How does a small protein grip a helical surface that mixes positive and negative charges with polar groups and a few greasy side chains? Its loops must cover the nonpolar parts while giving partners to the polar groups they take away from water.

The target is an ATP cone domain-containing protein from Eubacterium, possibly just one domain of it: MYLIVFNIEQHYYRIFNAVYMIYEEERTKKMISVIKRDGHRATYDRNKIVSAIQKANTEVDQEERISEEQIYNILASIENRGFDEMAVEDIQDIIEQKLMAEKKFVLAKTYIIYRLPIEYH

The starting binder is a nanobody: DVQLQESGGGLVQAGGSLRLSCAASGSVDDFPEMGWWRQAPGKEREFVARIEWNRRTKLADSVKGRFTISIDSAENTLALQMNRLKPEDTAVYYCFAKLLRKYWGQGTQVTVSS

Structure prediction before any mutation:
């Protein structure tokens, strides 16, 4: 009796997880490339965005810095647009707009200086 | 996902030198901050040295003048040069890197005999 009920529950749990994973994959389709200023494509790597923002954070006073949570929110605003690819300039514009919306004007200015390593040509 | 691997630990007599290295699976130049921490038996993990992407450094007072931290972009490694080692430098040394989250290596044992 208990073994049969236990096996049914485990089977239902696996089906539920499989359906949930398929649903999440469909809903959260990820961007895979960025289009650089010179027209070439590069693999999208969110860590390049994080690197640029965090480098800017180290160059401003503590009260001008954004948090890890705010950085995750910026990444989400880029990634949840549902595009396979985006131009680097559009990504940069989103980041700048989000920093200004958080009233981090000194950080936004500093980020503009350091975003050059993400883009070239 | 970032992986860090330390090397260069071992046994050395007091007054000697060791060079620790840390290999990273990602580019060392992408990390805003990297560094070294150590943990002696029965003690809490303590700060040793850090280096920022712009090569600004900080060392713990206990190691200033003896230890040097550096990044070798060509080899993609973080290094800690340890000179004039003392028995109290005996510890497991951990490589550390920070991007959005913190990453740690497995640690390498340094033992300084008197």
């Amino acid at each position: 009796m208990y073994l049969i009920v236990f096996n049914i529950e485990q089977h239902y749990y696996r089906i539920f997880n499989a359906v949930y994973m398929i649903y999440e994959e469909e809903r959260t389709k990820k961007m895979i490339s960025v289009i650089k200023r010179d027209g070439h494509r590069a693999t999208y790597d969110r860590n390049k965005i994080v690197s640029a923002i965090q480098k800017a954070n180290t160059e401003v006073d503590q009260e001008e810095r954004i948090s890890e949570e705010q950085i995750y929110n910026i990444l989400a605003s880029i990634e949840n647009r549902g595009f396979d690819e985006m131009a680097v300039e559009d990504i940069q514009d989103i980041i700048e707009q989000k920093l200004m919306a958080e009233k981090k004007f000194v950080l936004a200015k500093t980020y503009i200086i350091y975003r050059l390593p993400i883009e070239y040509h | 996902d970032v992986q860090l691997q330390e090397s260069g630990g071992g046994l050395v007599q007091a007054g000697g030198s060791l060079r620790l290295s840390c290999a990273a699976s990602g580019s060392v130049d992408d990390f805003p901050e990297m560094g070294w921490w150590r943990q002696a038996p029965g003690k809490e993990r303590e700060f040793v040295a850090r280096i920022e992407w712009n090569r600004r450094t900080k060392l713990a007072d206990s190691v200033k003048g003896r230890f040097t931290i550096s990044i070798d972009s060509a080899e993609n490694t973080l290094a800690l040069q340890m000179n004039r080692l003392k028995p109290e430098d005996t510890a497991v040394y951990y490589c550390f890197a920070k991007l959005l989250r913190k990453y740690w290596g497995q640690g390498t044992q340094v033992t300084v005999s008197s």

Every structure and binding outcome here comes from computation rather than measurement. Residues are numbered sequentially along each chain, not by an antibody scheme. Edits always belong to the binder, and each variant is compared with the reference, the best design so far, which is initially the starting nanobody.

Q: What happens with D29P in CDR1, and L99Y and L100F in CDR3?

A: Predicted binding is much weaker. In the reference, D29's backbone hydrogen-bonds to target K55, L99 lies against target N47, V50 and S51, and L100 meets target V50, E68, I71 and Y72. The variant has no reliable pose, so crowding by the rings is only a guess.

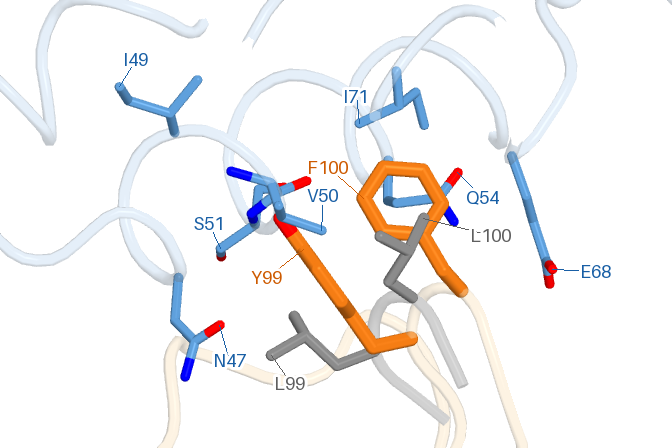
L99Y and L100F overlaid on the reference pose near target N47, V50 and I71, with old side chains gray, new ones orange and target residues blue. Each close-up shows one of several predicted models, with close polar atoms joined by dashes; only those that persist from model to model count as bonds in the text.

Q: And D29P with L100I?

A: Predicted binding is reduced, and the pose is uncertain. Proline restricts the backbone that reaches target K55, while isoleucine changes the shape presented to target V50 and I71. Either could matter.

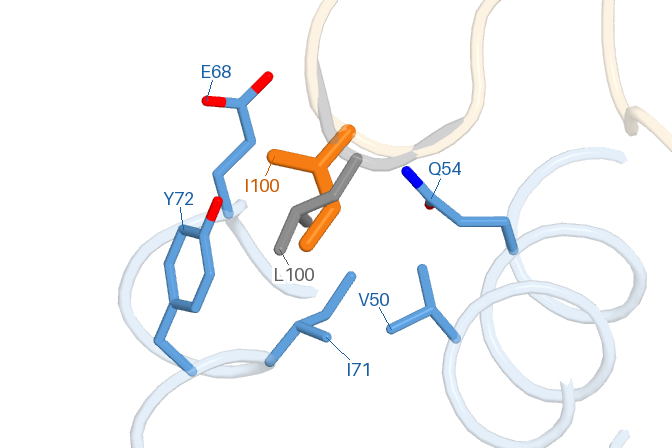
L100I beside target V50, I71 and Y72.

Q: What about D30Y in CDR1 with N54H in CDR2?

A: The predicted effect is strongly negative. D30 forms a salt bridge with target K48, which tyrosine cannot make, and N54 hydrogen-bonds to target E59. Where the replacements settle is unclear.

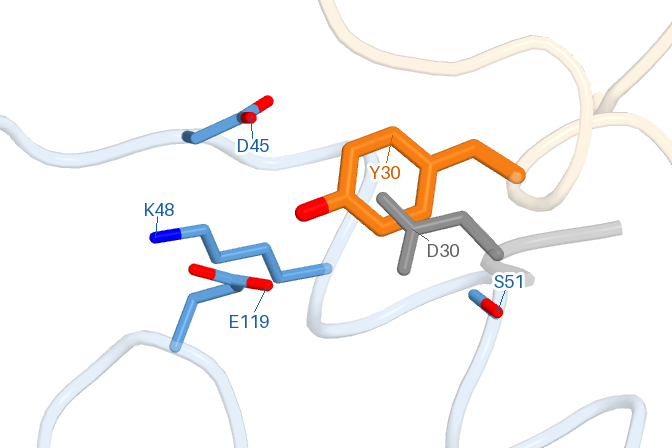
D30Y near target D45, K48 and S51.

Q: How do D30F, R56P and L100V fare?

A: They are expected to hurt badly. No trustworthy pose emerges, but the edits remove the charges that pair D30 with target K48 and CDR2's R56 with target E59, and valine offers less nonpolar surface.

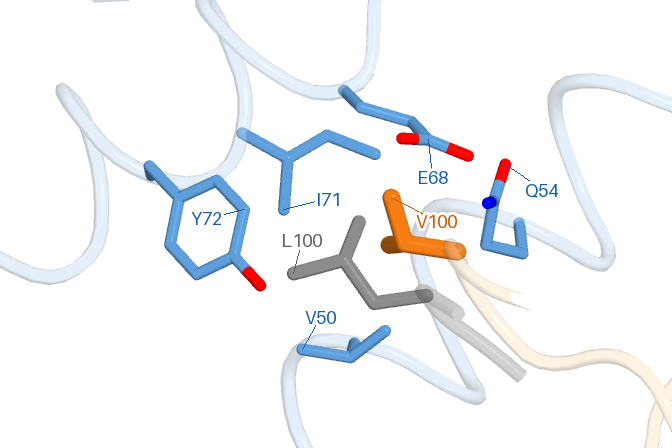
L100V overlaid on the reference pose near target V50, I71 and Y72.

Q: Suppose we combine R56T and L99F?

A: This variant is predicted to bind far more weakly. Threonine cannot keep the salt bridge to target E59, and phenylalanine may fit poorly against target V50 and S51, though the model cannot place the binder with confidence.

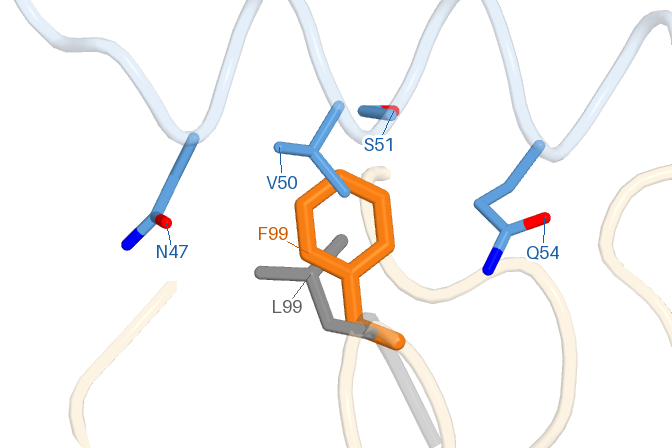
L99F overlaid on the reference pose near target N47, V50 and S51.

Q: What follows from D29H with K98F in CDR3?

A: Predicted binding is improved. H29 keeps the backbone hydrogen bond to target K55, which needs no aspartate side chain. K98 had no stable contact, whereas F98 rests against target Q54, and binder R101 gains a salt bridge to target E68. These additions may explain the gain, though neither edit is tested alone. Both carry forward into the new reference.

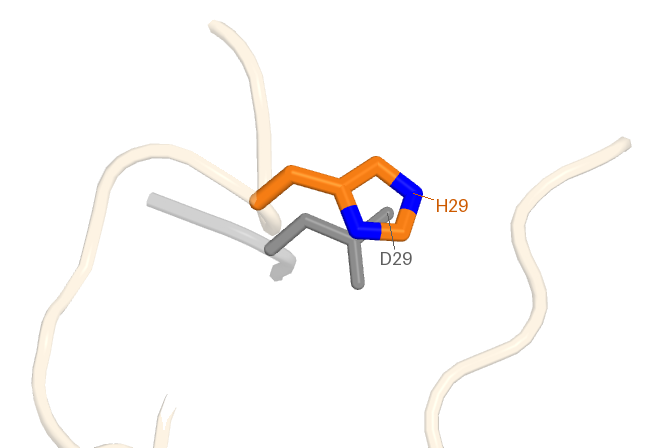
D29H, with no target residue close enough to be drawn.

Q: What do D30N, P32G and L99M do?

A: Predicted binding falls sharply, leaving no dependable pose. Asparagine lacks the charge for target K48, and glycine removes the CDR1 proline ring lying against target Q54 and K55. Methionine is more flexible than leucine, which could add to the cost.

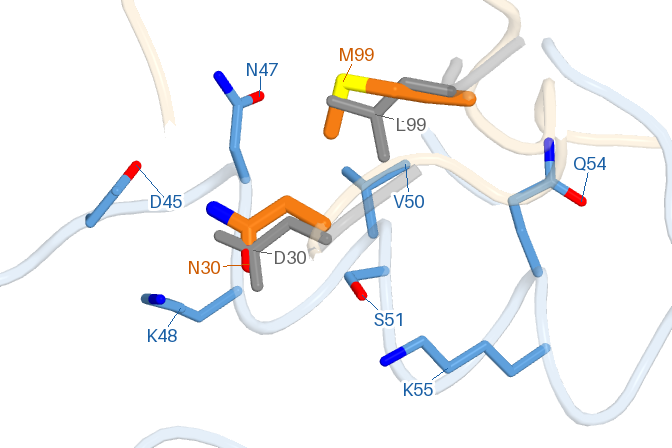
D30N and L99M overlaid on the reference pose near target K48, V50 and S51.

Q: How about D30R, F98H and R101K?

A: The predicted effect is large and negative. Arginine could repel target K48, while the other edits alter the groups meeting target Q54 and E68. With the pose unresolved, this remains inference.

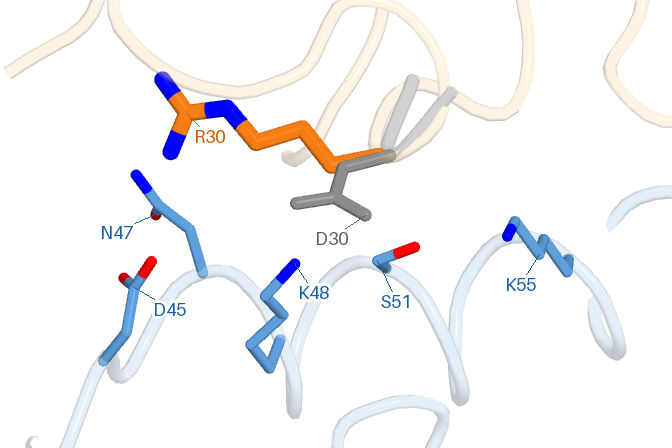
D30R overlaid on the reference pose near target D45, K48 and S51.

Q: What comes of E52T in CDR2, with F98T and L100Y?

A: The variant is predicted to bind more tightly. E52 sat near the like charge of target E59, and neutral T52, which makes no steady contact, plausibly relieves that repulsion. T98 gives up the contact with target Q54, so a ring there is dispensable in this combination.

L100 touched target V50, E68 and I71; Y100 lies against target V50 and Y72 and hydrogen-bonds to target N47. A ring with a polar tip seems suited to this mixed patch. Binder W53 also gains a hydrogen bond to the backbone of target K55. The credit cannot be divided, and all three edits enter the reference.

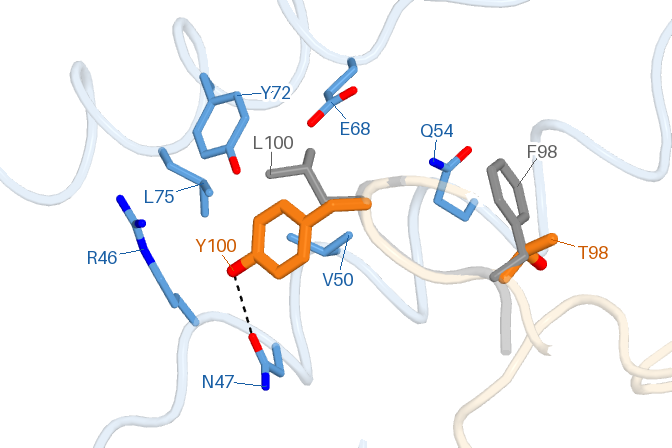
L100Y and F98T among target N47, V50, Q54 and Y72.

Q: What if W53Q in CDR2 accompanies Y100F?

A: Predicted binding is greatly reduced, with no clear pose. W53 spreads across target K55, E59 and Y114 and hydrogen-bonds to target T58, a footprint glutamine probably cannot cover. Phenylalanine lacks the hydroxyl available to target N47.

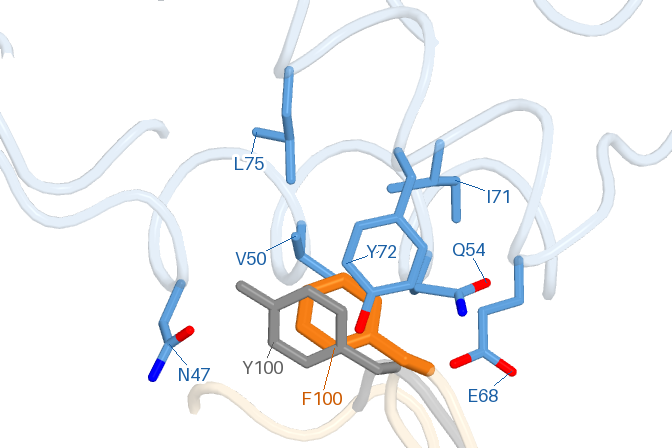
Y100F overlaid on the reference pose near target N47, V50 and Y72.

Q: How does the pair D30E and R56S perform?

A: Predicted binding is much weaker. E30 keeps D30's backbone hydrogen bond to target S51 but loses the salt bridge to target K48, suggesting that length matters as well as charge. S56 no longer reaches target E59. Binder R101, though unedited, loses its salt bridge to target E68 and hydrogen bond to target Y72.

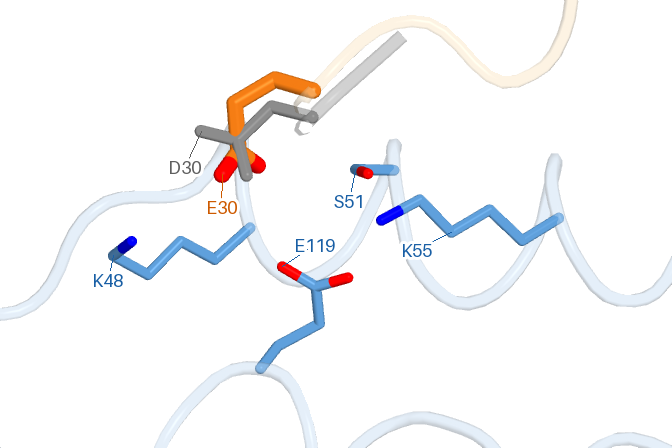
D30E beside target K48, S51 and K55.

Q: And P32K with N54D?

A: These are expected to hurt considerably. The pose is unsettled, but each edit risks repulsion: lysine near target K55, and aspartate where asparagine hydrogen-bonded to target E59.

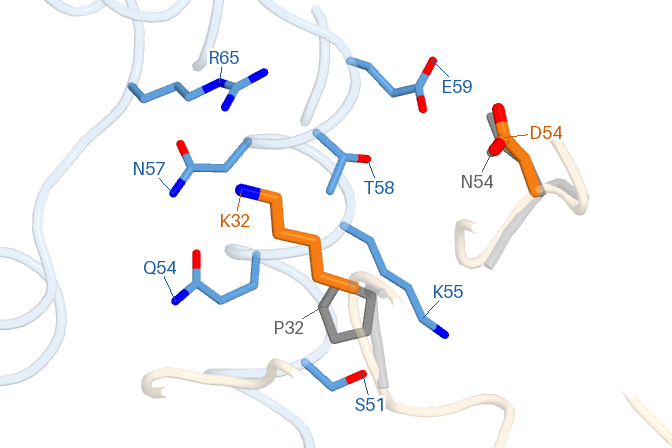
P32K and N54D overlaid on the reference pose near target Q54, K55 and E59.

Q: What results from D30G, P32N and R56Y?

A: Predicted binding drops steeply, and no convincing pose is found. The charges facing target K48 and E59 disappear, along with the proline against target Q54 and K55, so several losses may add up.

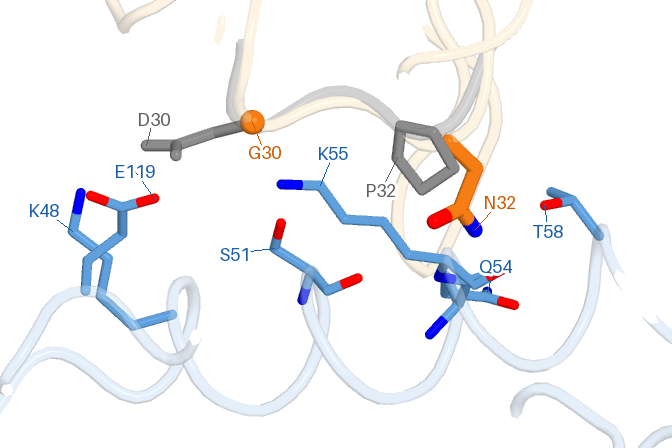
D30G and P32N overlaid on the reference pose near target K48, Q54 and K55.

Q: Where do P32L and Y100F lead?

A: To far weaker predicted binding. L32 still touches target Q54 and K55, and F100 meets target V50, E68, I71 and Y72, but the hydrogen bond to target N47 is gone. So are the binder's links from W53 to the target K55 backbone, R56 to target E59, and R101 to target Y72. Binder D30 also approaches the like charge of target D45. Keeping local packing apparently does not protect the wider polar network.

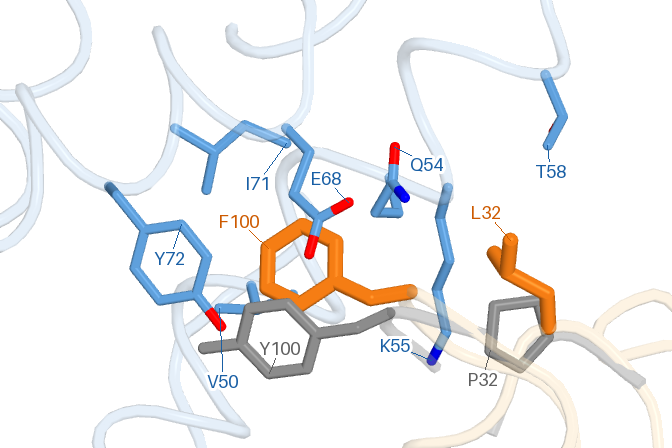
P32L and Y100F near target V50, Q54, K55 and Y72, with the reference binder overlaid on the new pose.

Q: What happens with P32F, W53F and L99F?

A: The predicted effect is heavily negative. F53 lacks tryptophan's hydrogen-bonding ring nitrogen, and the other rings may crowd target Q54 and V50. The pose is too uncertain to tell.

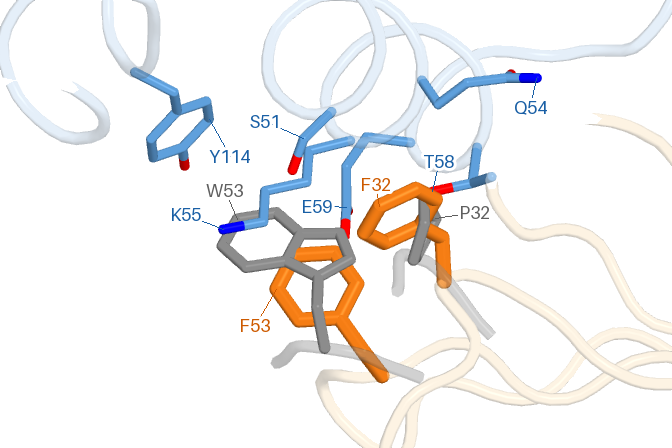
P32F and W53F near target Q54, K55, T58 and Y114.

Q: How do P32R, L99N and R101N compare?

A: Predicted binding is markedly reduced, without a credible pose. Arginine may repel target K55, N99 offers little nonpolar surface to target V50, and N101 cannot form a salt bridge with target E68.

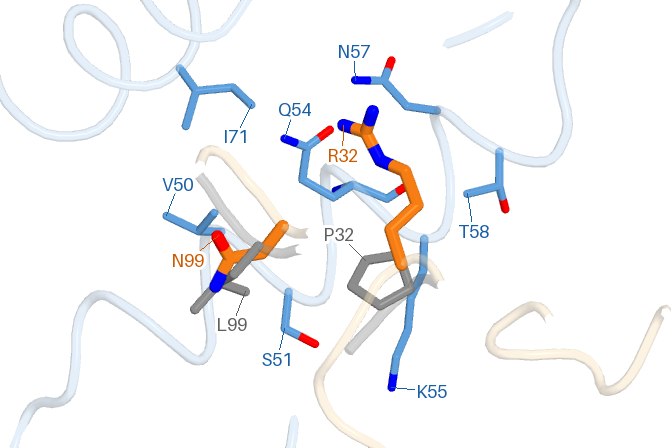
P32R and L99N overlaid on the reference pose near target V50, Q54 and K55.

Q: What about D30G, Y100F and R101G?

A: Predicted binding is weaker. G30 retains the backbone hydrogen bond to target S51, G101 makes one to target E68, and F100 lies against target V50, E68, I71 and Y72. The salt bridges to target K48 and E68 and hydrogen bonds to target N47 and Y72 are lost. The contacts do not explain why this costs less than some milder-looking changes.

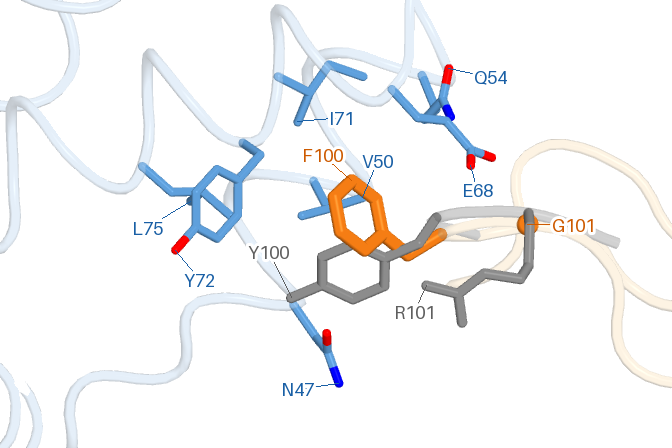
Y100F and R101G near target N47, V50, E68 and Y72.

Q: And L99P, Y100F and R101N?

A: The variant is predicted to bind much more weakly, and its placement is doubtful. Proline may distort the backbone through which L99 hydrogen-bonds to target Q54, while the other edits remove the hydroxyl and charge facing target N47 and E68.

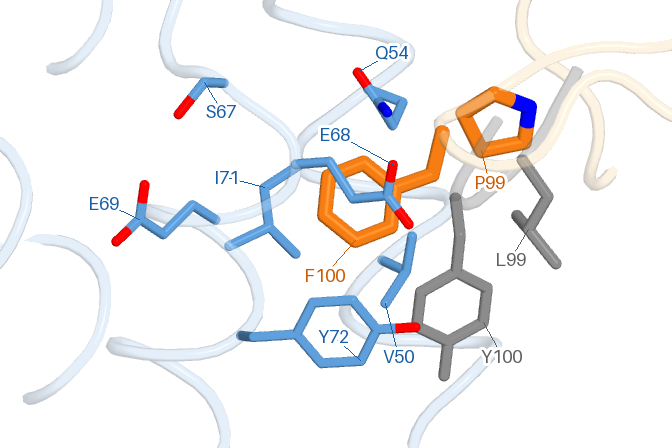
L99P and Y100F overlaid on the reference pose near target V50, Q54 and Y72.

The best design overall carries D29H, E52T, K98T and L100Y: DVQLQESGGGLVQAGGSLRLSCAASGSVHDFPEMGWWRQAPGKEREFVARITWNRRTKLADSVKGRFTISIDSAENTLALQMNRLKPEDTAVYYCFATLYRKYWGQGTQVTVSS

Its predicted binding is far stronger than the starting nanobody's, with moderate confidence in the modelled interface.

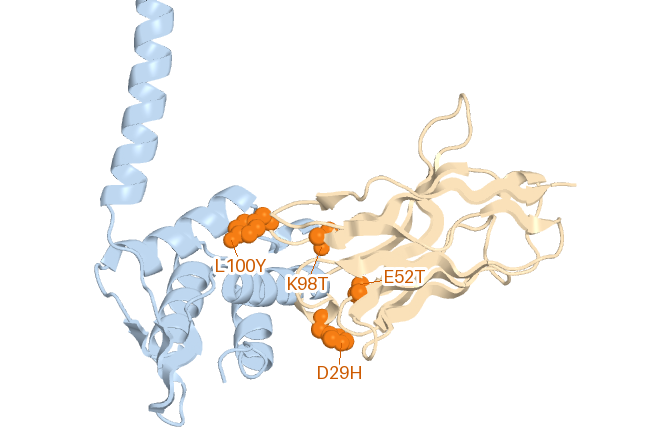
The final complex, target pale blue and binder pale orange, with side chains that differ from the start as orange spheres.

So what does this target want? Every variant combines edits, so individual preferences are inferences. In CDR1, the predictions favor a backbone at 29 that reaches target K55, a short acid at 30 for target K48, and proline at 32 against target Q54 and K55. In CDR2, they favor a neutral residue at 52, tryptophan at 53 across target K55, T58, E59 and Y114, and asparagine at 54 and arginine at 56 for target E59. In CDR3, they favor leucine at 99 over target V50, tyrosine at 100 between target N47 and Y72, and arginine at 101 for target E68 and Y72.

They disfavor like charges near target K48, K55 or E59, proline at 29, 56 or 99, aromatic rings at 30, 32 or 99, and trading polar partners for packing alone.